Student: The target is ubiquitin from Sulfolobaceae: MVEVRFKGPLSQFFGASVSVQDCGEVSELLAKLDKGGTLTKEGKIRPGLLVLINGKDWRLHLGPVGLTDIVEVIPVNHGG

The starting antibody Fv is: VH: QVQLVQSGAEVKKPGASVKVSCETSGYTFTFFDISWVRQAPGHGLEWMGWIYPYSGDTNYAQKLQGRVTMTTDTSTSTAYMELRSLRSDDTAVYYCARSAPQTYLLRYWGQGTLVTVSS VL: DIQMTQSPSSVSASVGDRVTITCRASQGISSELAWFQHKPGKAPKLLIYAADNLLSGVPSRFSGSGSGTDFTLTISSLQPEDFATYYCQQSYSDSITFGQGTRLEIK

Backbone model:
Amino acid sequence: MVEVRFKGPLSQFFGASVSVQDCGEVSELLAKLDKGGTLTKEGKIRPGLLVLINGKDWRLHLGPVGLTDIVEVIPVNHGG
Amino acid sequence: QVQLVQSGAEVKKPGASVKVSCETSGYTFTFFDISWVRQAPGHGLEWMGWIYPYSGDTNYAQKLQGRVTMTTDTSTSTAYMELRSLRSDDTAVYYCARSAPQTYLLRYWGQGTLVTVSS
Amino acid sequence: DIQMTQSPSSVSASVGDRVTITCRASQGISSELAWFQHKPGKAPKLLIYAADNLLSGVPSRFSGSGSGTDFTLTISSLQPEDFATYYCQQSYSDSITFGQGTRLEIK
């Protein structure tokens, strides 16, 4: 199970941590978890989110998210 | 695992058209661009264009505008590239390639399709 | 379109040599540069992405550097399997371009 951690206001909406069966690329995984288009639109991660895989920008993680990877989703605006 | 499997080799005469297929598996087909890239004998890699299956949006290389059409069939997770008015210098290996997420980096490639155009 | 110019066009080298290949973009592309290895009869193989990130499973003798317009691929000690043609690809623009290629041949 891949662990997905939501920070700031997202943690209240999605929970602080969610375990997910592997869904391939991180954008596919977030689309599976999404509620009302908060995380993705048309298969793309929305601007205004910092998504980290094992502490690094998700774009530097080419390929599927593995079972031992930790995904963090952090809103990067003023937190409003 | 991500796979892109292309249709078999084609032999065509000048003036004909060719349509190459790229059947994908192991990922969400509509989330990623599919590019087509060719390599003529003795030449480098040449990008031909991409299609985004979610929207059907395309972007074609300037030199191929008017001769190329890229389409998809989401029910079969298959991309197609059609090149019209073939000439001998269209002889090449044609590749499909899937982008990395939200980039134009060509991460995953099909095995290639040889298209030969000769009289 | 962003033009990518590779240098040199070809290199003759021996097993164990250090080889450096450069790629220059006609405009700034930040670090949106990848390197591919291409052998006849095979699909291009991604080696390096985002200028200096080694793809998992690629040998550590391959490295990349650069940002902006000037980028370098280095092979620190050539192996027999490294003789191939190498291409850079910019991923900065939605109009994808490759360098013209650098053919690496055994001496």
């Amino acid at each position: 199970m891949v662990e997905v951690r939501f920070k700031g206001p997202l943690s209240q909406f999605f929970g602080a941590s969610v375990s997910v069966q592997d869904c391939g690329e991180v954008s596919e995984l977030l689309a599976k978890l999404d509620k009302g288009g908060t995380l993705t639109k048309e298969g793309k991660i929305r601007p205004g989110l910092l998504v980290l895989i094992n502490g690094k920008d998700w774009r530097l993680h080419l390929g599927p998210v593995g079972l031992t990877d930790i995904v963090e989703v952090i809103p990067v605006n003023h937190g409003g | 695992q991500v796979q892109l499997v292309q249709s078999g080799a084609e032999v065509k005469k000048p003036g004909a058209s060719v349509k190459v297929s790229c059947e994908t598996s192991g990922y969400t087909f509509t989330f990623f661009d599919i590019s087509w890239v060719r390599q003529a004998p003795g030449h480098g890699l040449e990008w031909m264009g991409w299609i985004y299956p979610y929207s059907g949006d395309t972007n074609y290389a300037q030199k191929l505008q008017g001769r190329v059409t890229m389409t998809t069939d989401t029910s079969t997770s298959t991309a197609y590239m059609e090149l019209r008015s073939l000439r001998s210098d269209d002889t090449a290996v044609y590749y499909c390639a899937r982008s990395a997420p939200q980039t134009y980096l060509l991460r995953y490639w099909g095995q290639g399709t040889l298209v030969t155009v000769s009289s | 379109d962003i033009q990518m110019t590779q240098s040199p066009s070809s290199v003759s080298a021996s097993v164990g040599d250090r080889v450096t290949i450069t790629c220059r973009a006609s405009q700034g592309i930040s670090s949106e540069l990848a390197w591919f290895q291409h052998k006849p009869g095979k699909a291009p193989k991604l080696l390096i992405y985002a200028a200096d990130n080694l793809l998992s499973g690629v040998p550590s003798r391959f490295s990349g550097s650069g940002s902006g317009t000037d980028f370098t691929l280095t092979i620190s000690s050539l192996q027999p399997e490294d003789f191939a043609t190498y291409y850079c690809q910019q991923s900065y623009s939605d109009s994808i371009t490759f360098g013209q290629g650098t053919r690496l041949e055994i001496k």

Where does it sit?

Tutor: Against target helix residues S27, E28, A31 and W58 to L60, and loop residues E25, E42 to I45 and H61 to G63. Numbering is sequential along each chain. Every structure and outcome here is a computational prediction, with no assay behind it.

Student: The first trial changes heavy-chain L to I at position 105 and light-chain N to Y at position 53. The leucine rests on target L62; the asparagine grazes target L60. Does this reduce predicted affinity?

Tutor: No, it seems to increase, and this becomes the running best. I105 keeps the leucine's contact, while Y53 settles against target L60. The ring may cover that hydrophobic residue better, though neither substitution is tested alone.

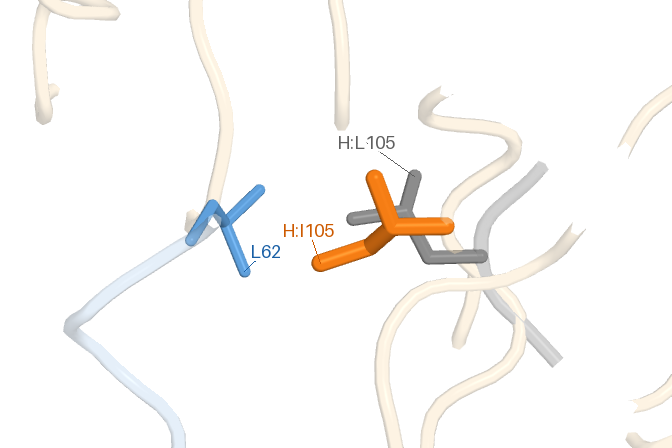
Heavy-chain L to I at position 105 beside target L62, with the old side chain gray, the new orange and target residues blue. In every panel, a dashed line is a polar contact in that particular model; the description keeps to bonds found in a majority of the models.

Student: Heavy-chain Y52 hydrogen-bonds to target E42's backbone and touches K44; light-chain L55 brushes target L62. Does Y to H at position 52, with L to H at position 55, improve predicted binding?

Tutor: No, it is far worse, with no reliable placement on the target. Histidine may be too short for the tyrosine's hydrogen bond.

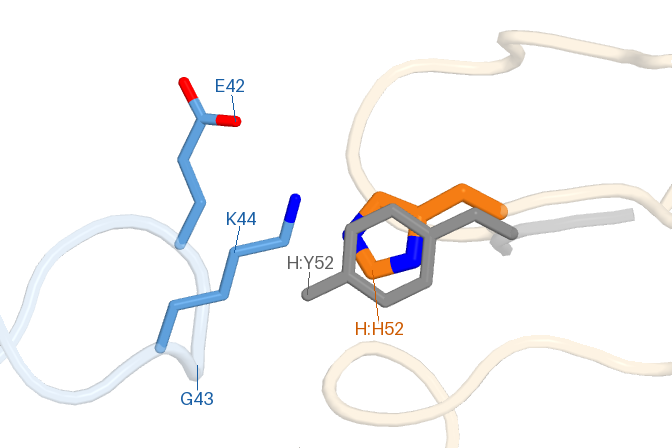
Heavy-chain Y to H at position 52, with target E42, G43 and K44.

Student: Heavy-chain Y54 lies against target E42, and light-chain Y53 against target L60. Tighter or looser after Y to R at position 54 and Y to H at position 53?

Tutor: Looser, in the prediction. Both keep their partners, and the arginine forms no salt bridge with the glutamate. The contacts don't explain the decline.

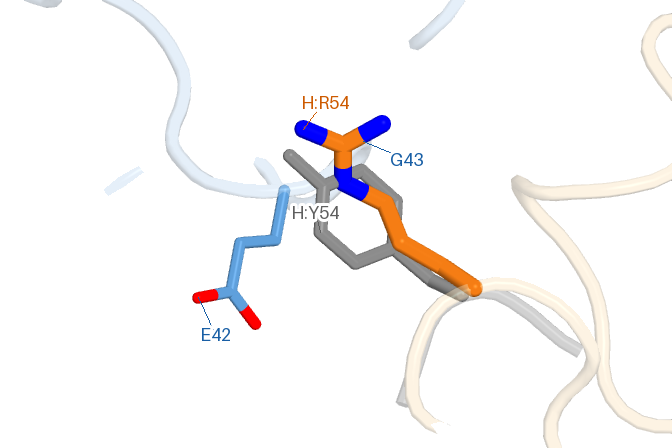
Heavy-chain Y to R at position 54, with target E42 and G43.

Student: Heavy-chain Y108 skims target E25, G63 and P64. Does Y to H at position 108 tighten or loosen the modelled complex?

Tutor: It loosens it. The smaller histidine makes no consistent target contact, so even tyrosine's light touch may contribute.

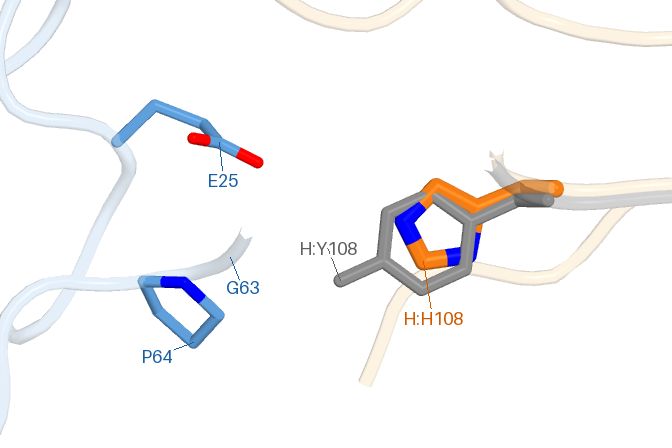
Heavy-chain Y to H at position 108, with target E25, G63 and P64.

Student: Heavy-chain Q102, in CDR-H3, nestles against target K44, I45 and W58, hydrogen-bonding to I45's backbone. Could Q to L at position 102 cost some grip?

Tutor: Yes, the predicted grip loosens greatly, leaving no dependable pose. Leucine cannot hydrogen-bond through its side chain, which suggests that glutamine's amide matters despite its hydrophobic neighbours.

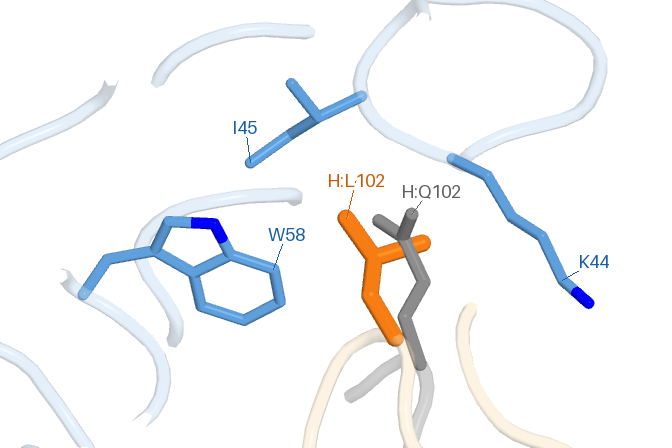
Heavy-chain Q to L at position 102, with target K44, I45 and W58.

Student: Heavy-chain F31 touches target S27, E28, A31 and G43. Does F to T at position 31, with Q to D at position 102 by target I45, reduce predicted affinity?

Tutor: Yes, it seems to fall sharply, and the pose becomes uncertain. Threonine lacks the broad ring; aspartate is shorter than glutamine and has no side-chain hydrogen-bond donor. Either could be responsible.

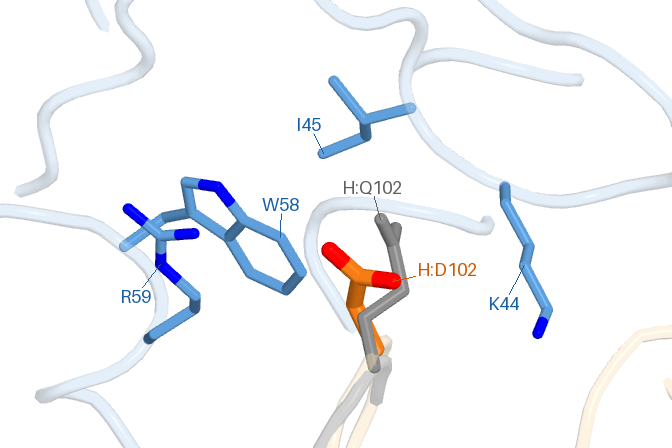
Heavy-chain Q to D at position 102, with target K44, I45, W58 and R59.

Student: Heavy-chain R107 leans on target L62, and Y108 skims target E25, G63 and P64. Does R to F at position 107, with Y to R at position 108, help?

Tutor: No, predicted binding is much worse, without a trustworthy pose. Moving the charge and the ring might disturb the base of CDR-H3.

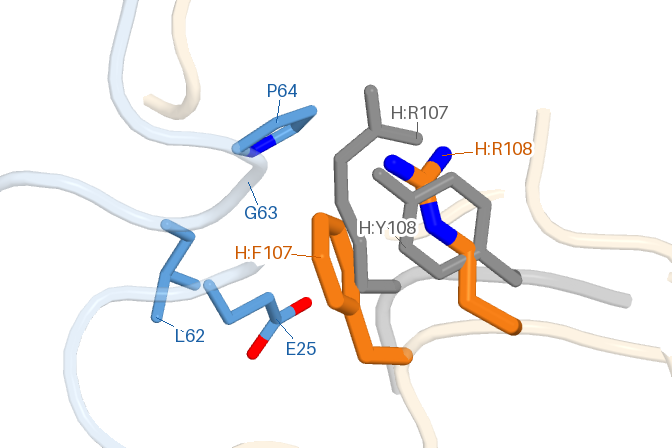
Heavy-chain R to F at position 107 and Y to R at position 108, with target E25, L62, G63 and P64.

Student: Heavy-chain T28 hydrogen-bonds to target E28 through backbone and side chain. Tighter or looser after T to V at position 28, plus Y to F at position 108 near target E25?

Tutor: Far looser, as modelled, with no settled pose. Both substitutions remove a hydroxyl. Threonine's is the likelier loss, since it donates to the glutamate, but the pairing leaves that open.

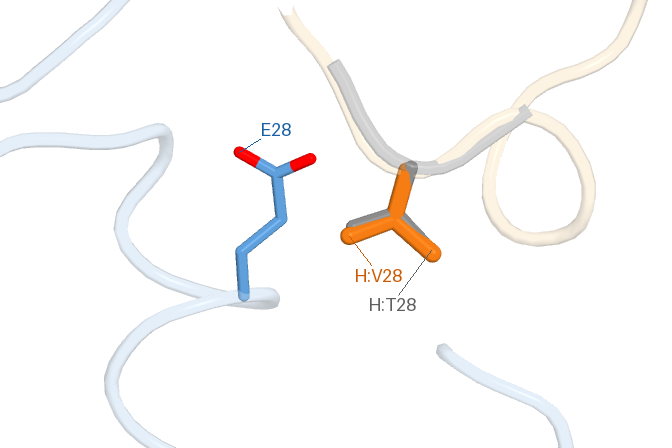
Heavy-chain T to V at position 28, with target E28.

Student: Take heavy-chain F to Y at position 31, by target A31, and Q to Y at position 102, by target I45 and W58. Does the modelled complex tighten or loosen?

Tutor: It loosens greatly, and no convincing pose emerges. The added bulk may crowd either spot, and position 102 again loses its amide.

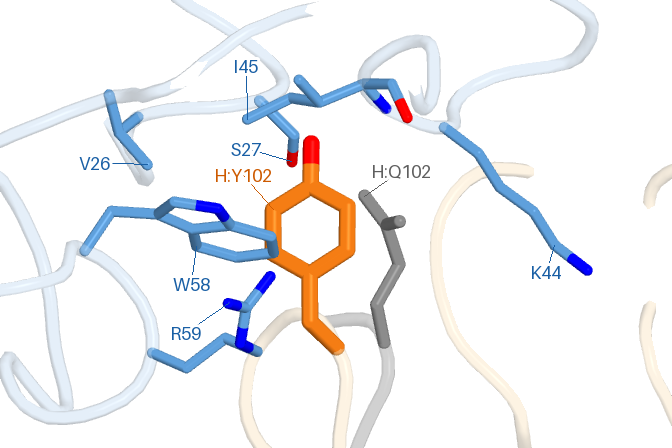
Heavy-chain Q to Y at position 102, laid onto the earlier design's pose, with target V26, S27, K44, I45, W58 and R59.

Student: Heavy-chain P101 touches target E25 and W58; light-chain S31 has no regular target partner. Could P to N at position 101, with S to D at position 31, cost grip?

Tutor: No, the predicted grip tightens, giving a new running best. N101 touches target S27 and W58 and hydrogen-bonds to G43's backbone, while light-chain D31 makes no lasting contact. Asparagine's ability to donate hydrogen bonds plausibly helps, though it isn't tested separately.

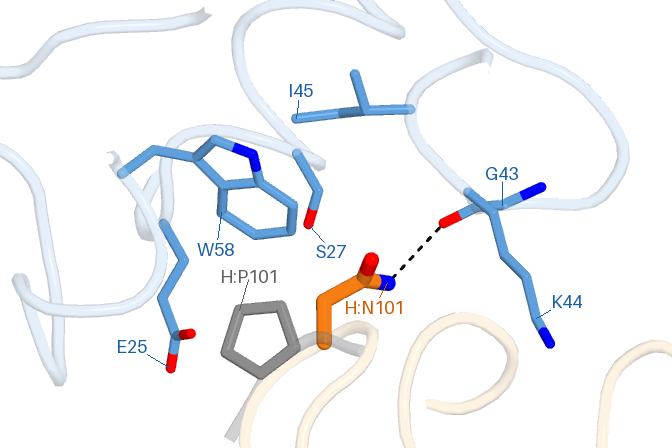
Heavy-chain P to N at position 101, with target E25, S27, G43, K44, I45 and W58.

Student: Heavy-chain F32 sits against target E25 and E28. Does F to L at position 32 reduce predicted affinity?

Tutor: No, it seems to increase, so this is carried forward. L32 touches only target E25. Heavy-chain A100 now reaches target L62, and N101 trades its bond to target G43 for one to R59's backbone, although T28 loses its backbone bond. Removing the ring may let the loops reseat.

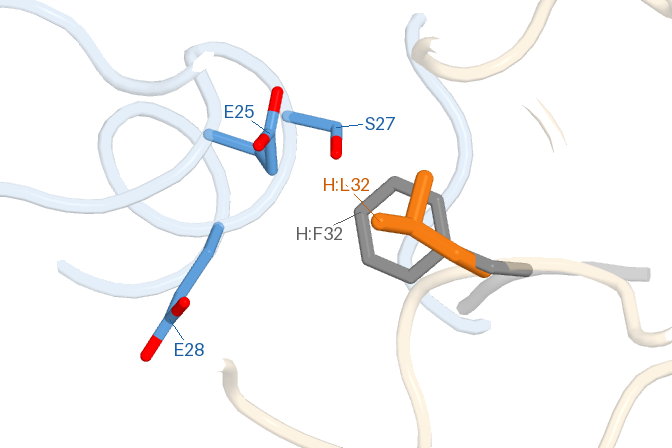
Heavy-chain F to L at position 32, with target E25, S27 and E28.

Student: With heavy-chain L32 against target E25, does L to H at position 32 improve things?

Tutor: No, predicted binding is far worse. Histidine only grazes target E25 and S27, and nearby contacts shift. This spot apparently prefers a nonpolar side chain without a ring.

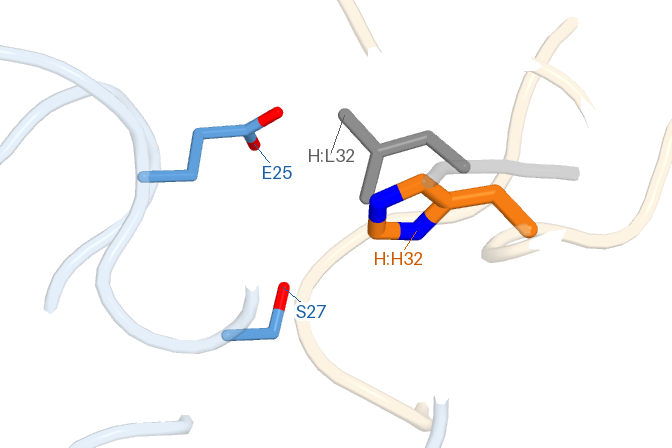
Heavy-chain L to H at position 32, with target E25 and S27.

Student: Heavy-chain S55 brushes target E42. Light-chain framework Y49 covers target L60 and L62, hydrogen-bonding to L60's backbone. Tighter or looser after S to L at position 55 and Y to H at position 49?

Tutor: Much looser, by prediction. Yet heavy-chain L55 presses on the glutamate, and H49 keeps the tyrosine's contacts. Heavy-chain F31 and Q102 lose contacts with target S27, but the cause is unclear.

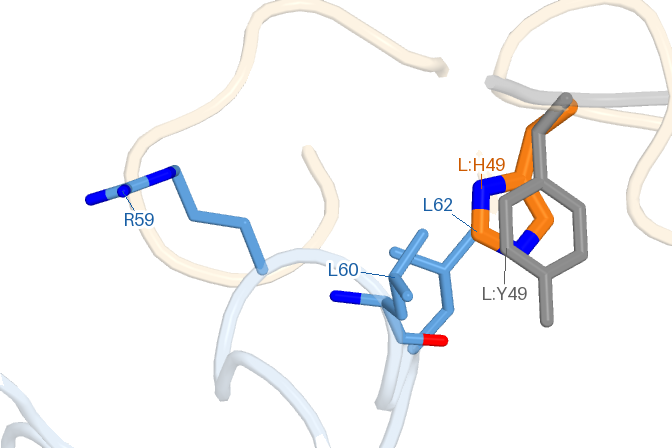
Light-chain Y to H at position 49, with target R59, L60 and L62.

Student: Heavy-chain N101 touches target W58 and bonds to the R59 and H61 backbones; F31 still lies by target A31. Does N to G at position 101, with F to Y at position 31, tighten or loosen the modelled complex?

Tutor: It loosens it greatly, leaving the placement unresolved. Glycine removes the amide and adds flexibility, though the tyrosine could also be responsible.

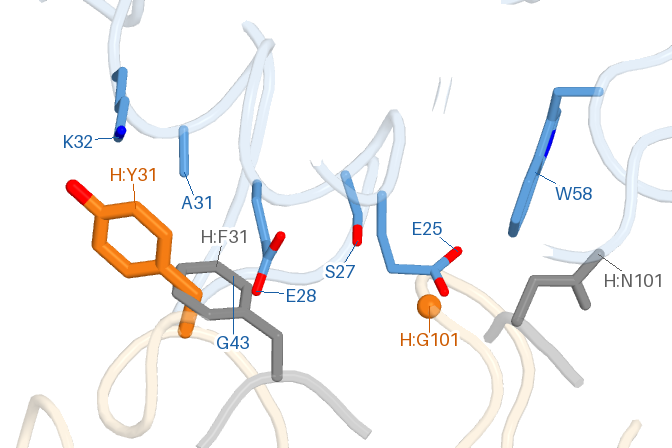
Heavy-chain F to Y at position 31 and N to G at position 101, with target E25, S27, E28, A31, K32, G43 and W58.

Student: Heavy-chain Y54 now covers target E42 and G43. Could Y to N at position 54 cost grip?

Tutor: Yes, the predicted grip loosens. Asparagine gains a hydrogen bond to target E42's backbone but leaves G43, suggesting that the ring's coverage is worth more.

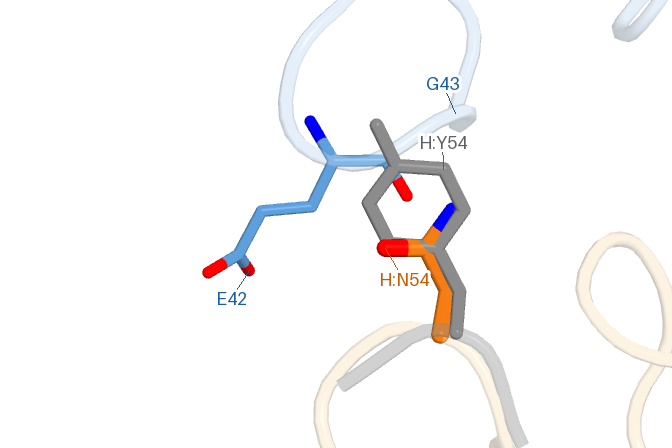
Heavy-chain Y to N at position 54, with target E42 and G43.

Student: Heavy-chain D57 lies near the like-charged target E42, and F31 spans target S27, E28, A31 and G43. Does D to L at position 57, with F to W at position 31, reduce predicted affinity?

Tutor: Yes, it seems to drop steeply, with no credible pose. Tryptophan may fit poorly, masking any benefit from removing the repulsion.

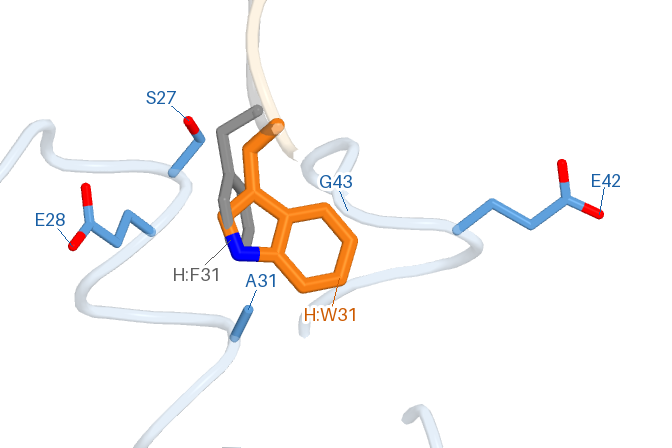
Heavy-chain F to W at position 31, with target S27, E28, A31, E42 and G43.

Student: Heavy-chain D33 has no stable target contact; Q102 now bonds to target S27 and the G43 and I45 backbones. Does D to Y at position 33, with Q to D at position 102, improve predicted binding?

Tutor: No, it is far worse, and the pose is again uncertain. Aspartate probably cannot sustain glutamine's network, though the tyrosine may contribute.

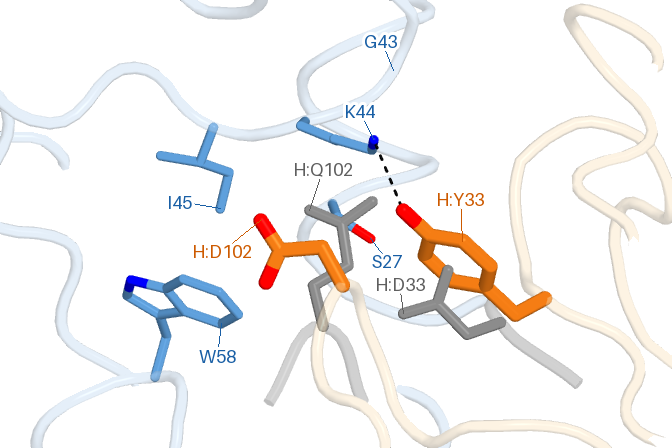
Heavy-chain Q to D at position 102 and D to Y at position 33, with target S27, G43, K44, I45 and W58.

Student: Which design is best overall?

Tutor: The one carrying heavy-chain L32, N101 and I105 with light-chain D31 and Y53. Its predicted binding is far better than the start's, with moderate confidence in the interface: VH: QVQLVQSGAEVKKPGASVKVSCETSGYTFTFLDISWVRQAPGHGLEWMGWIYPYSGDTNYAQKLQGRVTMTTDTSTSTAYMELRSLRSDDTAVYYCARSANQTYILRYWGQGTLVTVSS VL: DIQMTQSPSSVSASVGDRVTITCRASQGISDELAWFQHKPGKAPKLLIYAADYLLSGVPSRFSGSGSGTDFTLTISSLQPEDFATYYCQQSYSDSITFGQGTRLEIK

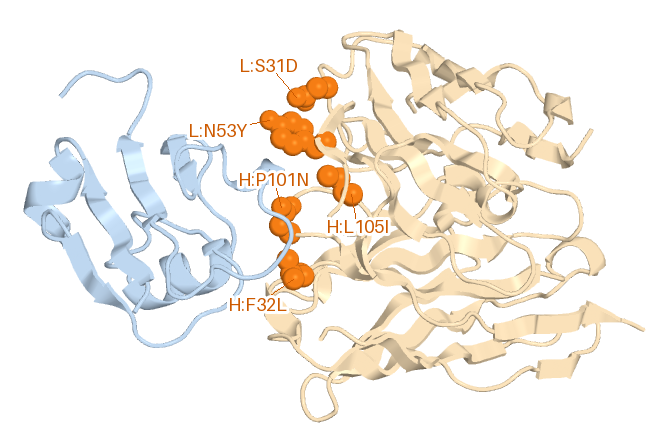
The final complex, target pale blue and binder pale orange, with side chains differing from the start as orange spheres.

Student: What does this target want?

Tutor: The predictions favor amides at heavy-chain 101 and 102, bonding to target backbone around W58. They favor leucine at heavy-chain 32 against target E25, and tyrosine at heavy-chain 54 and 108.

With less certainty, they favor keeping heavy-chain T28's hydroxyl for target E28, F31's ring by target A31, Y52 at target E42, and light-chain Y49 and Y53 over target L60. Heavy-chain R98's salt bridge to target E25 persists but is untested.

They disfavor replacing heavy-chain Q102 or putting histidine at heavy-chain 32 or 108. Every variant replacing heavy-chain F31 also fares badly, though always alongside another substitution.